# Side-chain changes in a nanobody against Cx9C motif-containing protein 4

The target is mitochondrial Cx9C motif-containing protein 4 from Trichosporonaceae.

Target sequence: MSTQACQAEACAIQACLDRNGYNEAKCQSAVRKLYECCADMYARADAAGKSAEEAKSPSCPFPAIVQRKLKQFEREGV

Starting nanobody (both chains are numbered sequentially, with no antibody scheme): QVQLVESGGGLVQPGGSLRLSCAASGFTLSDHKVSWVRQAPGEGFEWVSSISSSGSVYDGDSAKGRFTTSRDDAKNTLYLQMSNLQPEDTGVYYCATLTISQYEGVSISWGQGTQVTVSS

All structures here, and all judgments of whether a change strengthens, weakens or preserves binding, come from computation rather than measurement.

## Y103E/V106T

The first design makes two changes in the binder's CDR3, Y103E and V106T, and comes out ahead in the prediction. The binder's E103 rests against target F62, as the tyrosine did. V106 lay against target I13, V31 and Y35, with a backbone hydrogen bond to Y35. Threonine keeps that bond and gives up I13 and V31, but its hydroxyl adds a hydrogen bond to Y35.

A small polar group may suit the neighborhood of this tyrosine, although neither change can take the credit alone. Both are carried forward in the new running best.

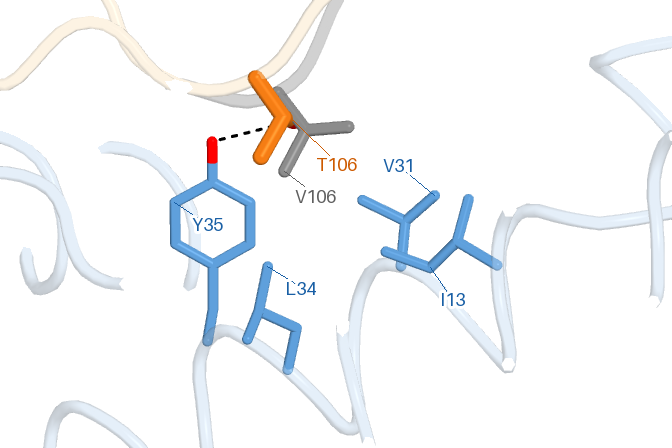
V106T beside target I13, V31, L34 and Y35, with the old side chain in gray, the new one in orange and the target's residues in blue. Each close-up shows one of several predicted models, with close polar atoms joined by dashes; only those that persist from model to model count as bonds in the text.

## K33R/I108V

K33R in CDR1, paired with I108V in CDR3, is predicted to be neutral. Arginine keeps the lysine's contact with target Q14 and forms a salt bridge with target D18. The shorter valine still reaches target L17, Y22 and E24. Elsewhere, the binder's S35 and L98 lose their hydrogen bonds to Q14, which may offset the salt bridge. The running best stays as it is.

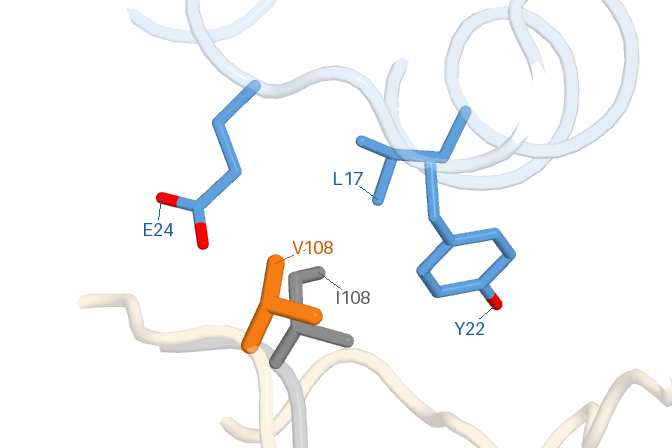
I108V with target L17, Y22 and E24.

## S50E/A96Y

With S50E in CDR2 and A96Y in CDR3, predicted affinity falls sharply. In the running best, the binder's S50 hydrogen-bonds to target D18 and its A96 sits against target Y22. The model cannot place the changed nanobody reliably, so there are no new contacts to interpret. Glutamate could repel D18 and tyrosine could crowd a space that suits alanine, but both ideas are inferences. Neither change is kept.

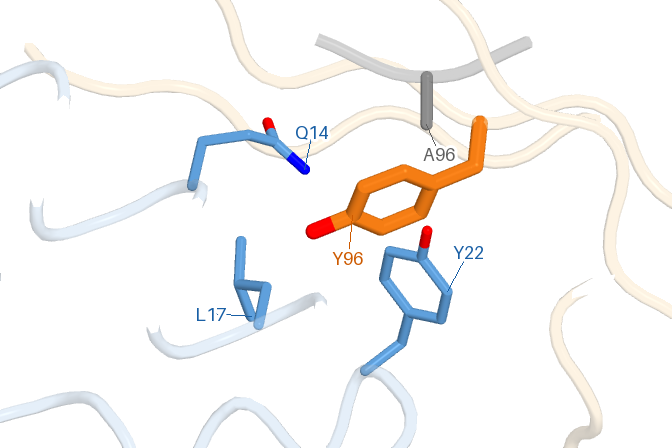
A96Y near target Q14, L17 and Y22.

## K33Y

K33Y is expected to enhance affinity. The binder's lysine touched target Q14, whereas the tyrosine lies against both C11 and Q14 and hydrogen-bonds to D18. These target residues fall on successive turns of one helix, so a flat ring tipped with a hydroxyl can span them.

Arginine also reached D18 without a net gain, which suggests that the ring's broader contact matters. Although the binder's A96 and I108 lose touch with target Y22, this design becomes the running best.

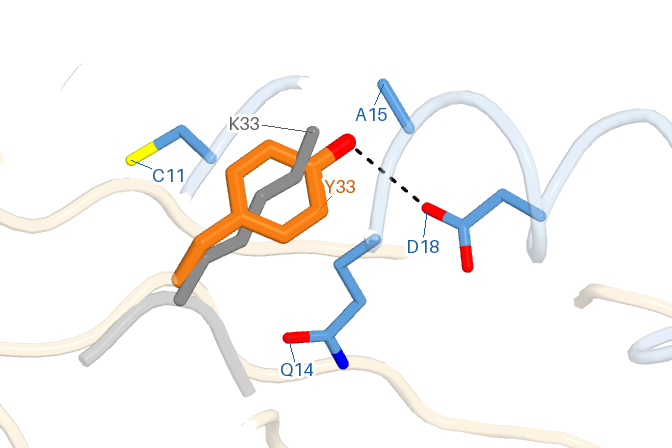
K33Y alongside target C11, Q14, A15 and D18.

## S50Y

The S50Y design is much less likely to bind, by the model. The binder's serine hydrogen-bonded to target D18, and tyrosine merely presses against it. The binder's Y33 and W47 also lose their bonds to D18, and the backbone of its A96 loses one to target Q14.

Several contacts with target Y22 return without making up the loss. A large ring probably disrupts the donors gathered around the aspartate, and S50 is retained.

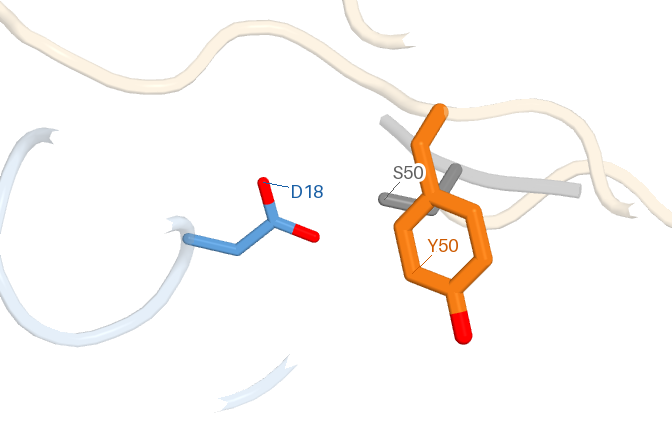
S50Y next to target D18.

## S35A/S50Y

Combining S35A in CDR1 with S50Y is predicted to be strongly deleterious, and no dependable binding arrangement emerges. The binder's S35 had been within hydrogen-bonding reach of target Q14, D18 and Y22, and its S50 bonded to D18. Alanine has no hydroxyl with which to do the same. Since S50Y already fares badly alone, the cost of S35A cannot be separated out. Both are dropped.

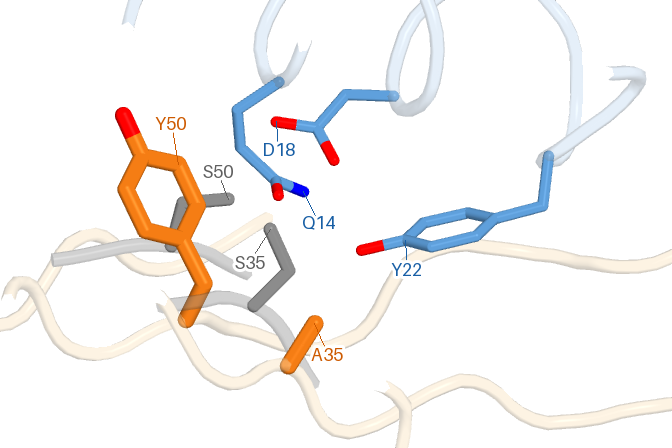
S35A/S50Y with target Q14, D18 and Y22.

## T106V/I108V

T106V/I108V comes out behind in the prediction. The binder's V106 regains target I13 and V31 but cannot make the threonine's side-chain hydrogen bond to target Y35. At binder position 108, valine trades target L17 for Y22 and E24.

Farther away, the binder's S35 loses its bonds to target Q14 and D18, and its S50 loses the bond to D18. The added nonpolar contact apparently does not repay these polar losses, though the blame cannot be divided between the changes. Neither is adopted.

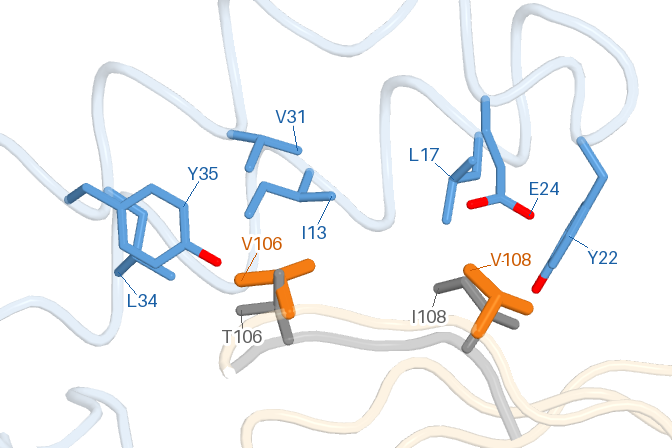
T106V/I108V among target I13, L17, Y22, E24, V31, L34 and Y35.

## T106F

Predicted affinity drops steeply with T106F. The binder's phenylalanine keeps the backbone hydrogen bond to target Y35, but loses the threonine's side-chain bond and close contact with that residue. Its ring extends instead to target I13, E24 and V31. The likely reading is that it is too large for the spot beside Y35, and reaching more of the target does not mean fitting it better. The running best keeps threonine.

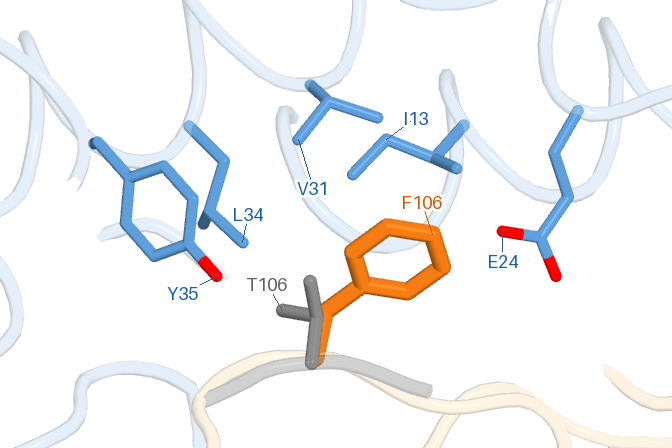
T106F with target I13, E24, V31, L34 and Y35.

## A96Y

On its own, A96Y is expected to reduce affinity greatly. The binder's tyrosine preserves the alanine's backbone hydrogen bond to target Q14, adds side-chain contact there and hydrogen-bonds to target D18. Meanwhile, the binder's Y33 loses its own bond to D18.

The new ring may be competing with an established partner in a crowded area. The contacts do not fully explain so large a drop, and alanine stays.

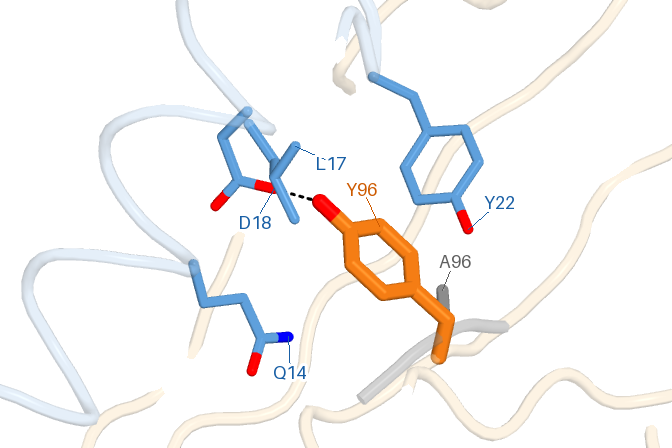
A96Y beside target Q14, L17, D18 and Y22.

## S35Y/I108R

The S35Y/I108R design falls far behind in the prediction, with no trustworthy placement on the target. It replaces the binder's small serine among target Q14, D18 and Y22 with a bulky ring. It also puts a charge where the binder's isoleucine met target L17. Either change could plausibly spoil the fit, and both are discarded.

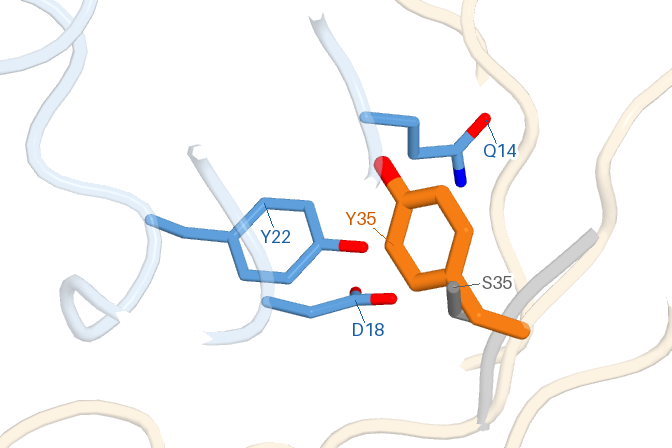
S35Y, with the variant laid onto the earlier design's pose, near target Q14, D18 and Y22.

## T97H/G105F

Two CDR3 changes, T97H and G105F, make the nanobody far less likely to bind, by the model. The binder's T97 only grazed target Q14, and its G105 lay at the edge of target Y35, P61 and I65. The new design has no convincing docked position.

Light contact need not mean spare room, and glycine allows backbone shapes that phenylalanine resists, so the loop itself may be disturbed. The running best is unchanged.

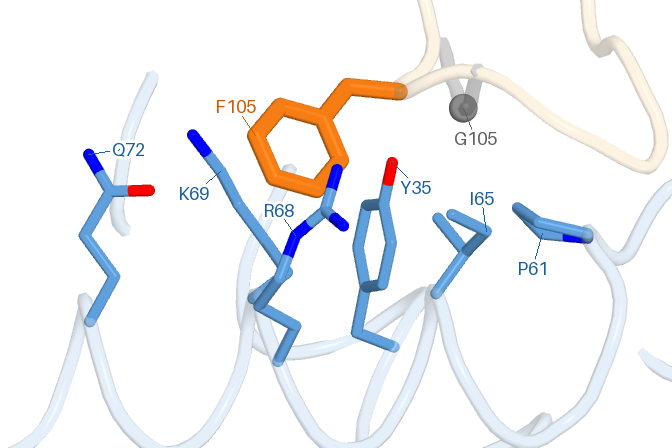
G105F near target Y35, P61, I65, R68, K69 and Q72.

## Y33K/S50I

Y33K together with S50I is predicted to be highly deleterious. The binder's restored lysine touches target Q14 but lacks the tyrosine's contact with C11 and its bond to D18. Isoleucine leans on D18 without the serine's ability to hydrogen-bond, and the binder's W47 also lets go of that residue.

The pattern resembles S50Y, with target D18 deprived of polar partners. Reversing the favorable K33Y probably adds to the cost, and neither change is kept.

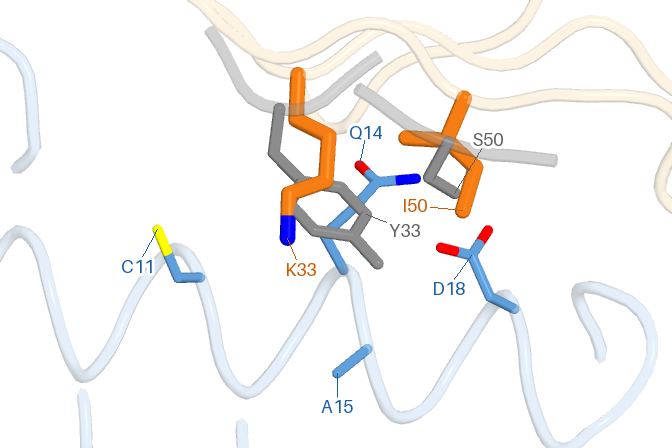
Y33K/S50I with target C11, Q14, A15 and D18.

## I108W

Predicted affinity falls a long way with I108W. The binder's isoleucine touched target L17, and tryptophan covers L17, Y22 and E24, yet the binder's Y33 loses its hydrogen bond to target D18. Valine reached the same residues in a neutral design, so the trouble probably lies in the ring's bulk, which may shift the nanobody against the helix. I108 remains.

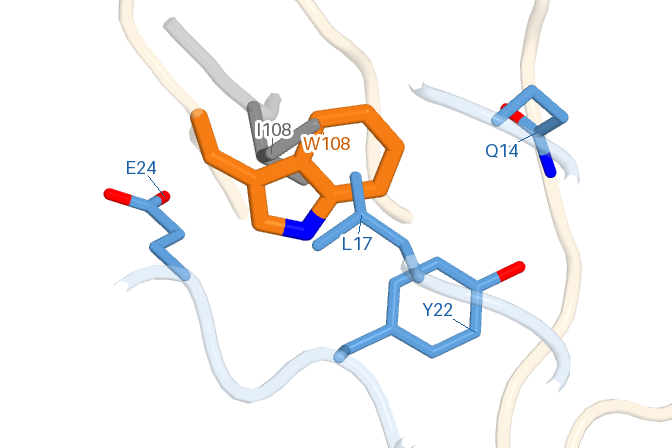
I108W against target Q14, L17, Y22 and E24.

## L98W/G105S

L98W/G105S, both in CDR3, is expected to reduce affinity substantially. The binder's leucine fitted against target A10 and I13. Tryptophan keeps I13 and the backbone hydrogen bond to target Q14, but leaves A10 for L17 and V31. The binder's S105, like the glycine, only skims the target around Y35 and I65.

An oversized side chain at 98 or lost backbone freedom at 105 could be responsible, and the contacts do not settle which. Both changes are set aside.

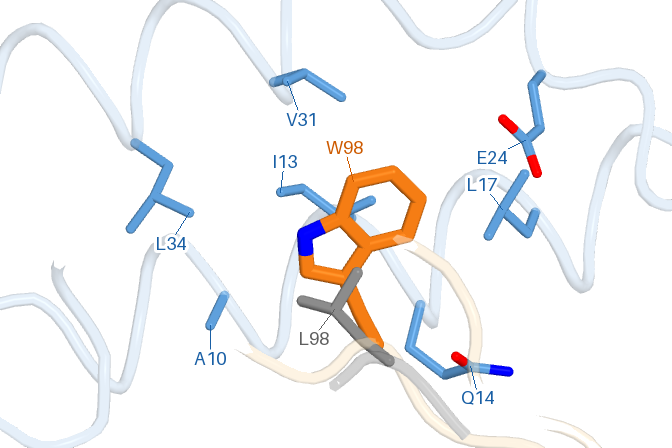
L98W among target A10, I13, Q14, L17, E24, V31 and L34.

## T106I

With T106I, the nanobody is less likely to bind, by the model. The binder's isoleucine contacts target L34 and Y35 and keeps the backbone bond to Y35, but has no hydroxyl for the side-chain bond.

The rest of CDR3 also adjusts: I100 leaves target C60, E103 leaves target F62, and Q102 exchanges its backbone-to-backbone bond with F62 for another bond to that backbone. The larger residue seems to unsettle the loop, and it is not carried forward.

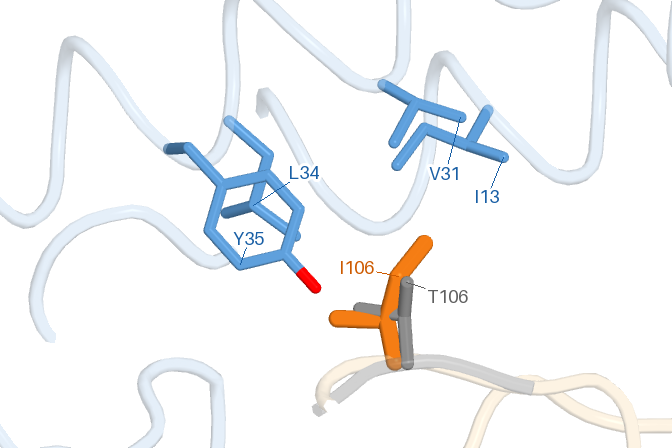
T106I beside target I13, V31, L34 and Y35.

## E104S/T106P

The CDR3 pair E104S/T106P is predicted to be beneficial. Binder position 104 stays peripheral, with glutamate just brushing target I65 and R68 and serine brushing Y35. The binder's P106 gives up the threonine's hydrogen bonds to Y35 and nestles against target I13, L34 and Y35. Its I108 gains contact with target Q14 and Y22.

Those hydrogen bonds therefore look dispensable. Proline's compact ring may fill this hydrophobic patch while holding the loop in a suitable shape, though this design alone cannot separate the two changes. Both enter the running best.

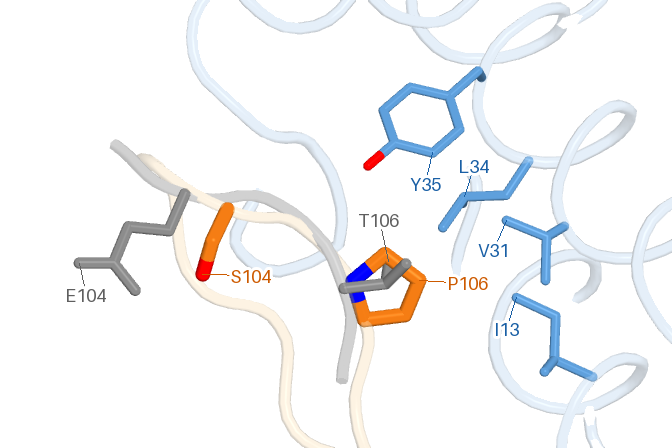
E104S/T106P, with target I13, V31, L34 and Y35 drawn.

## S104E

Restoring glutamate with S104E leaves predicted affinity about the same. Either side chain makes only marginal contact with target Y35, and the binder's Y33 picks up target A15. Because this design retains P106 and performs similarly, the preceding gain can be attributed mainly to the proline. The running best keeps S104.

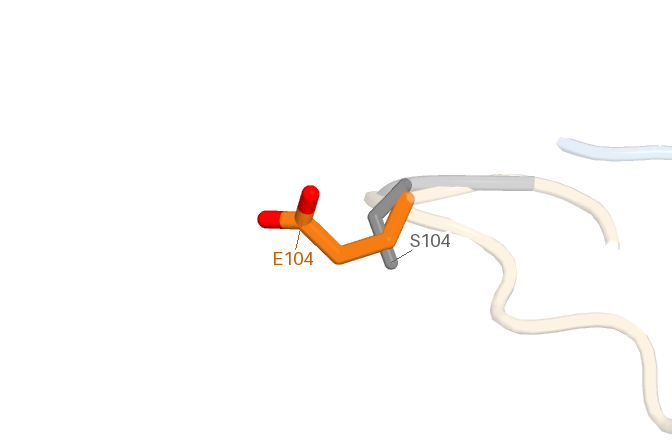
S104E, with no target residue close enough to be drawn.

## L29I/T99I

L29I in CDR1 and T99I in CDR3 are together predicted to be neutral. Neither binder position has a consistent contact with the target, before or after. Both presumably face away from the interface, where these modest changes have little effect. They are not adopted.

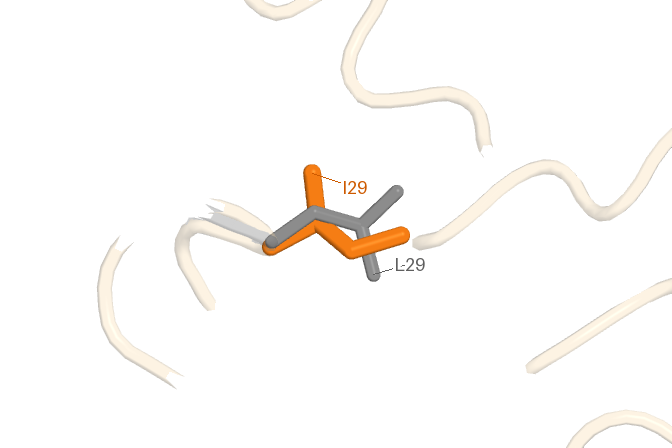
L29I, with no target residue near enough to be shown.

## I100F/S104F

I100F/S104F comes out far behind in the prediction. The binder's I100 rested on target loop residues S59 and P61. Phenylalanine keeps S59 but leaves P61 for the helical residues A10 and L34, while the binder's F104 remains at the fringe of target Y35.

Several binder contacts disappear: Y33 with target C11, P106 with I13 and I108 with Q14. The ring at 100 may be wedging the surfaces apart, although it is not tested alone. Both changes are rejected.

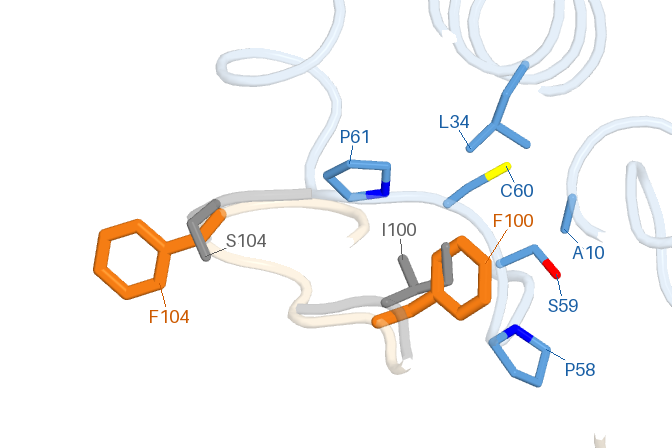
I100F/S104F, with target A10, L34, P58, S59, C60 and P61 drawn.

## What this target wants from a binder

The best design overall is the one reached with E104S/T106P. It differs from the start by K33Y/Y103E/E104S/V106P, comes out far ahead of it in the prediction and has a confidently modelled interface.

Final sequence: QVQLVESGGGLVQPGGSLRLSCAASGFTLSDHYVSWVRQAPGEGFEWVSSISSSGSVYDGDSAKGRFTTSRDDAKNTLYLQMSNLQPEDTGVYYCATLTISQESGPSISWGQGTQVTVSS

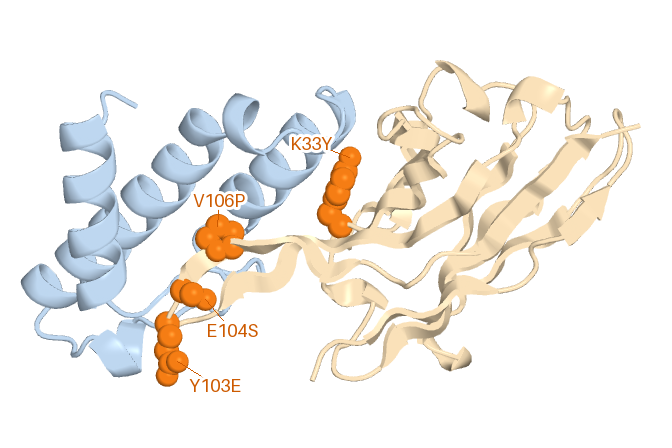
The whole final complex, with the target in pale blue, the binder in pale orange and the side chains that differ from the start as orange spheres.

The predictions favor a close set of hydrogen-bonding partners around target Q14 and D18. The binder's Y33 lies along the helix and bonds to D18, joined by S35, W47 and S50, while the backbones of A96 and L98 engage Q14. Tyrosine suits position 33, and small residues appear best at 35, 50 and 96.

Around this polar center, the predictions favor moderately sized nonpolar side chains: binder L98 against target A10 and I13, I100 against S59 and P61, and I108 against L17 and Y22. Proline is the preferred residue at 106, against target I13, L34 and Y35. The binder's framework residues V37, F45 and W110 surround target Y22, and its Q102 and E103 meet target F62. Position 104 accepts serine or glutamate, and glycine is the safest choice at 105, although it was never changed alone.

The main thing to avoid is extra bulk in this already close fit. Aromatic replacements at binder positions 50, 96, 106 and 108 are each predicted to be very costly, and those at 35, 98, 100 and 105 appear only in pairs that fare badly. The predictions favor a new contact when it leaves the hydrogen bonds around target D18 intact.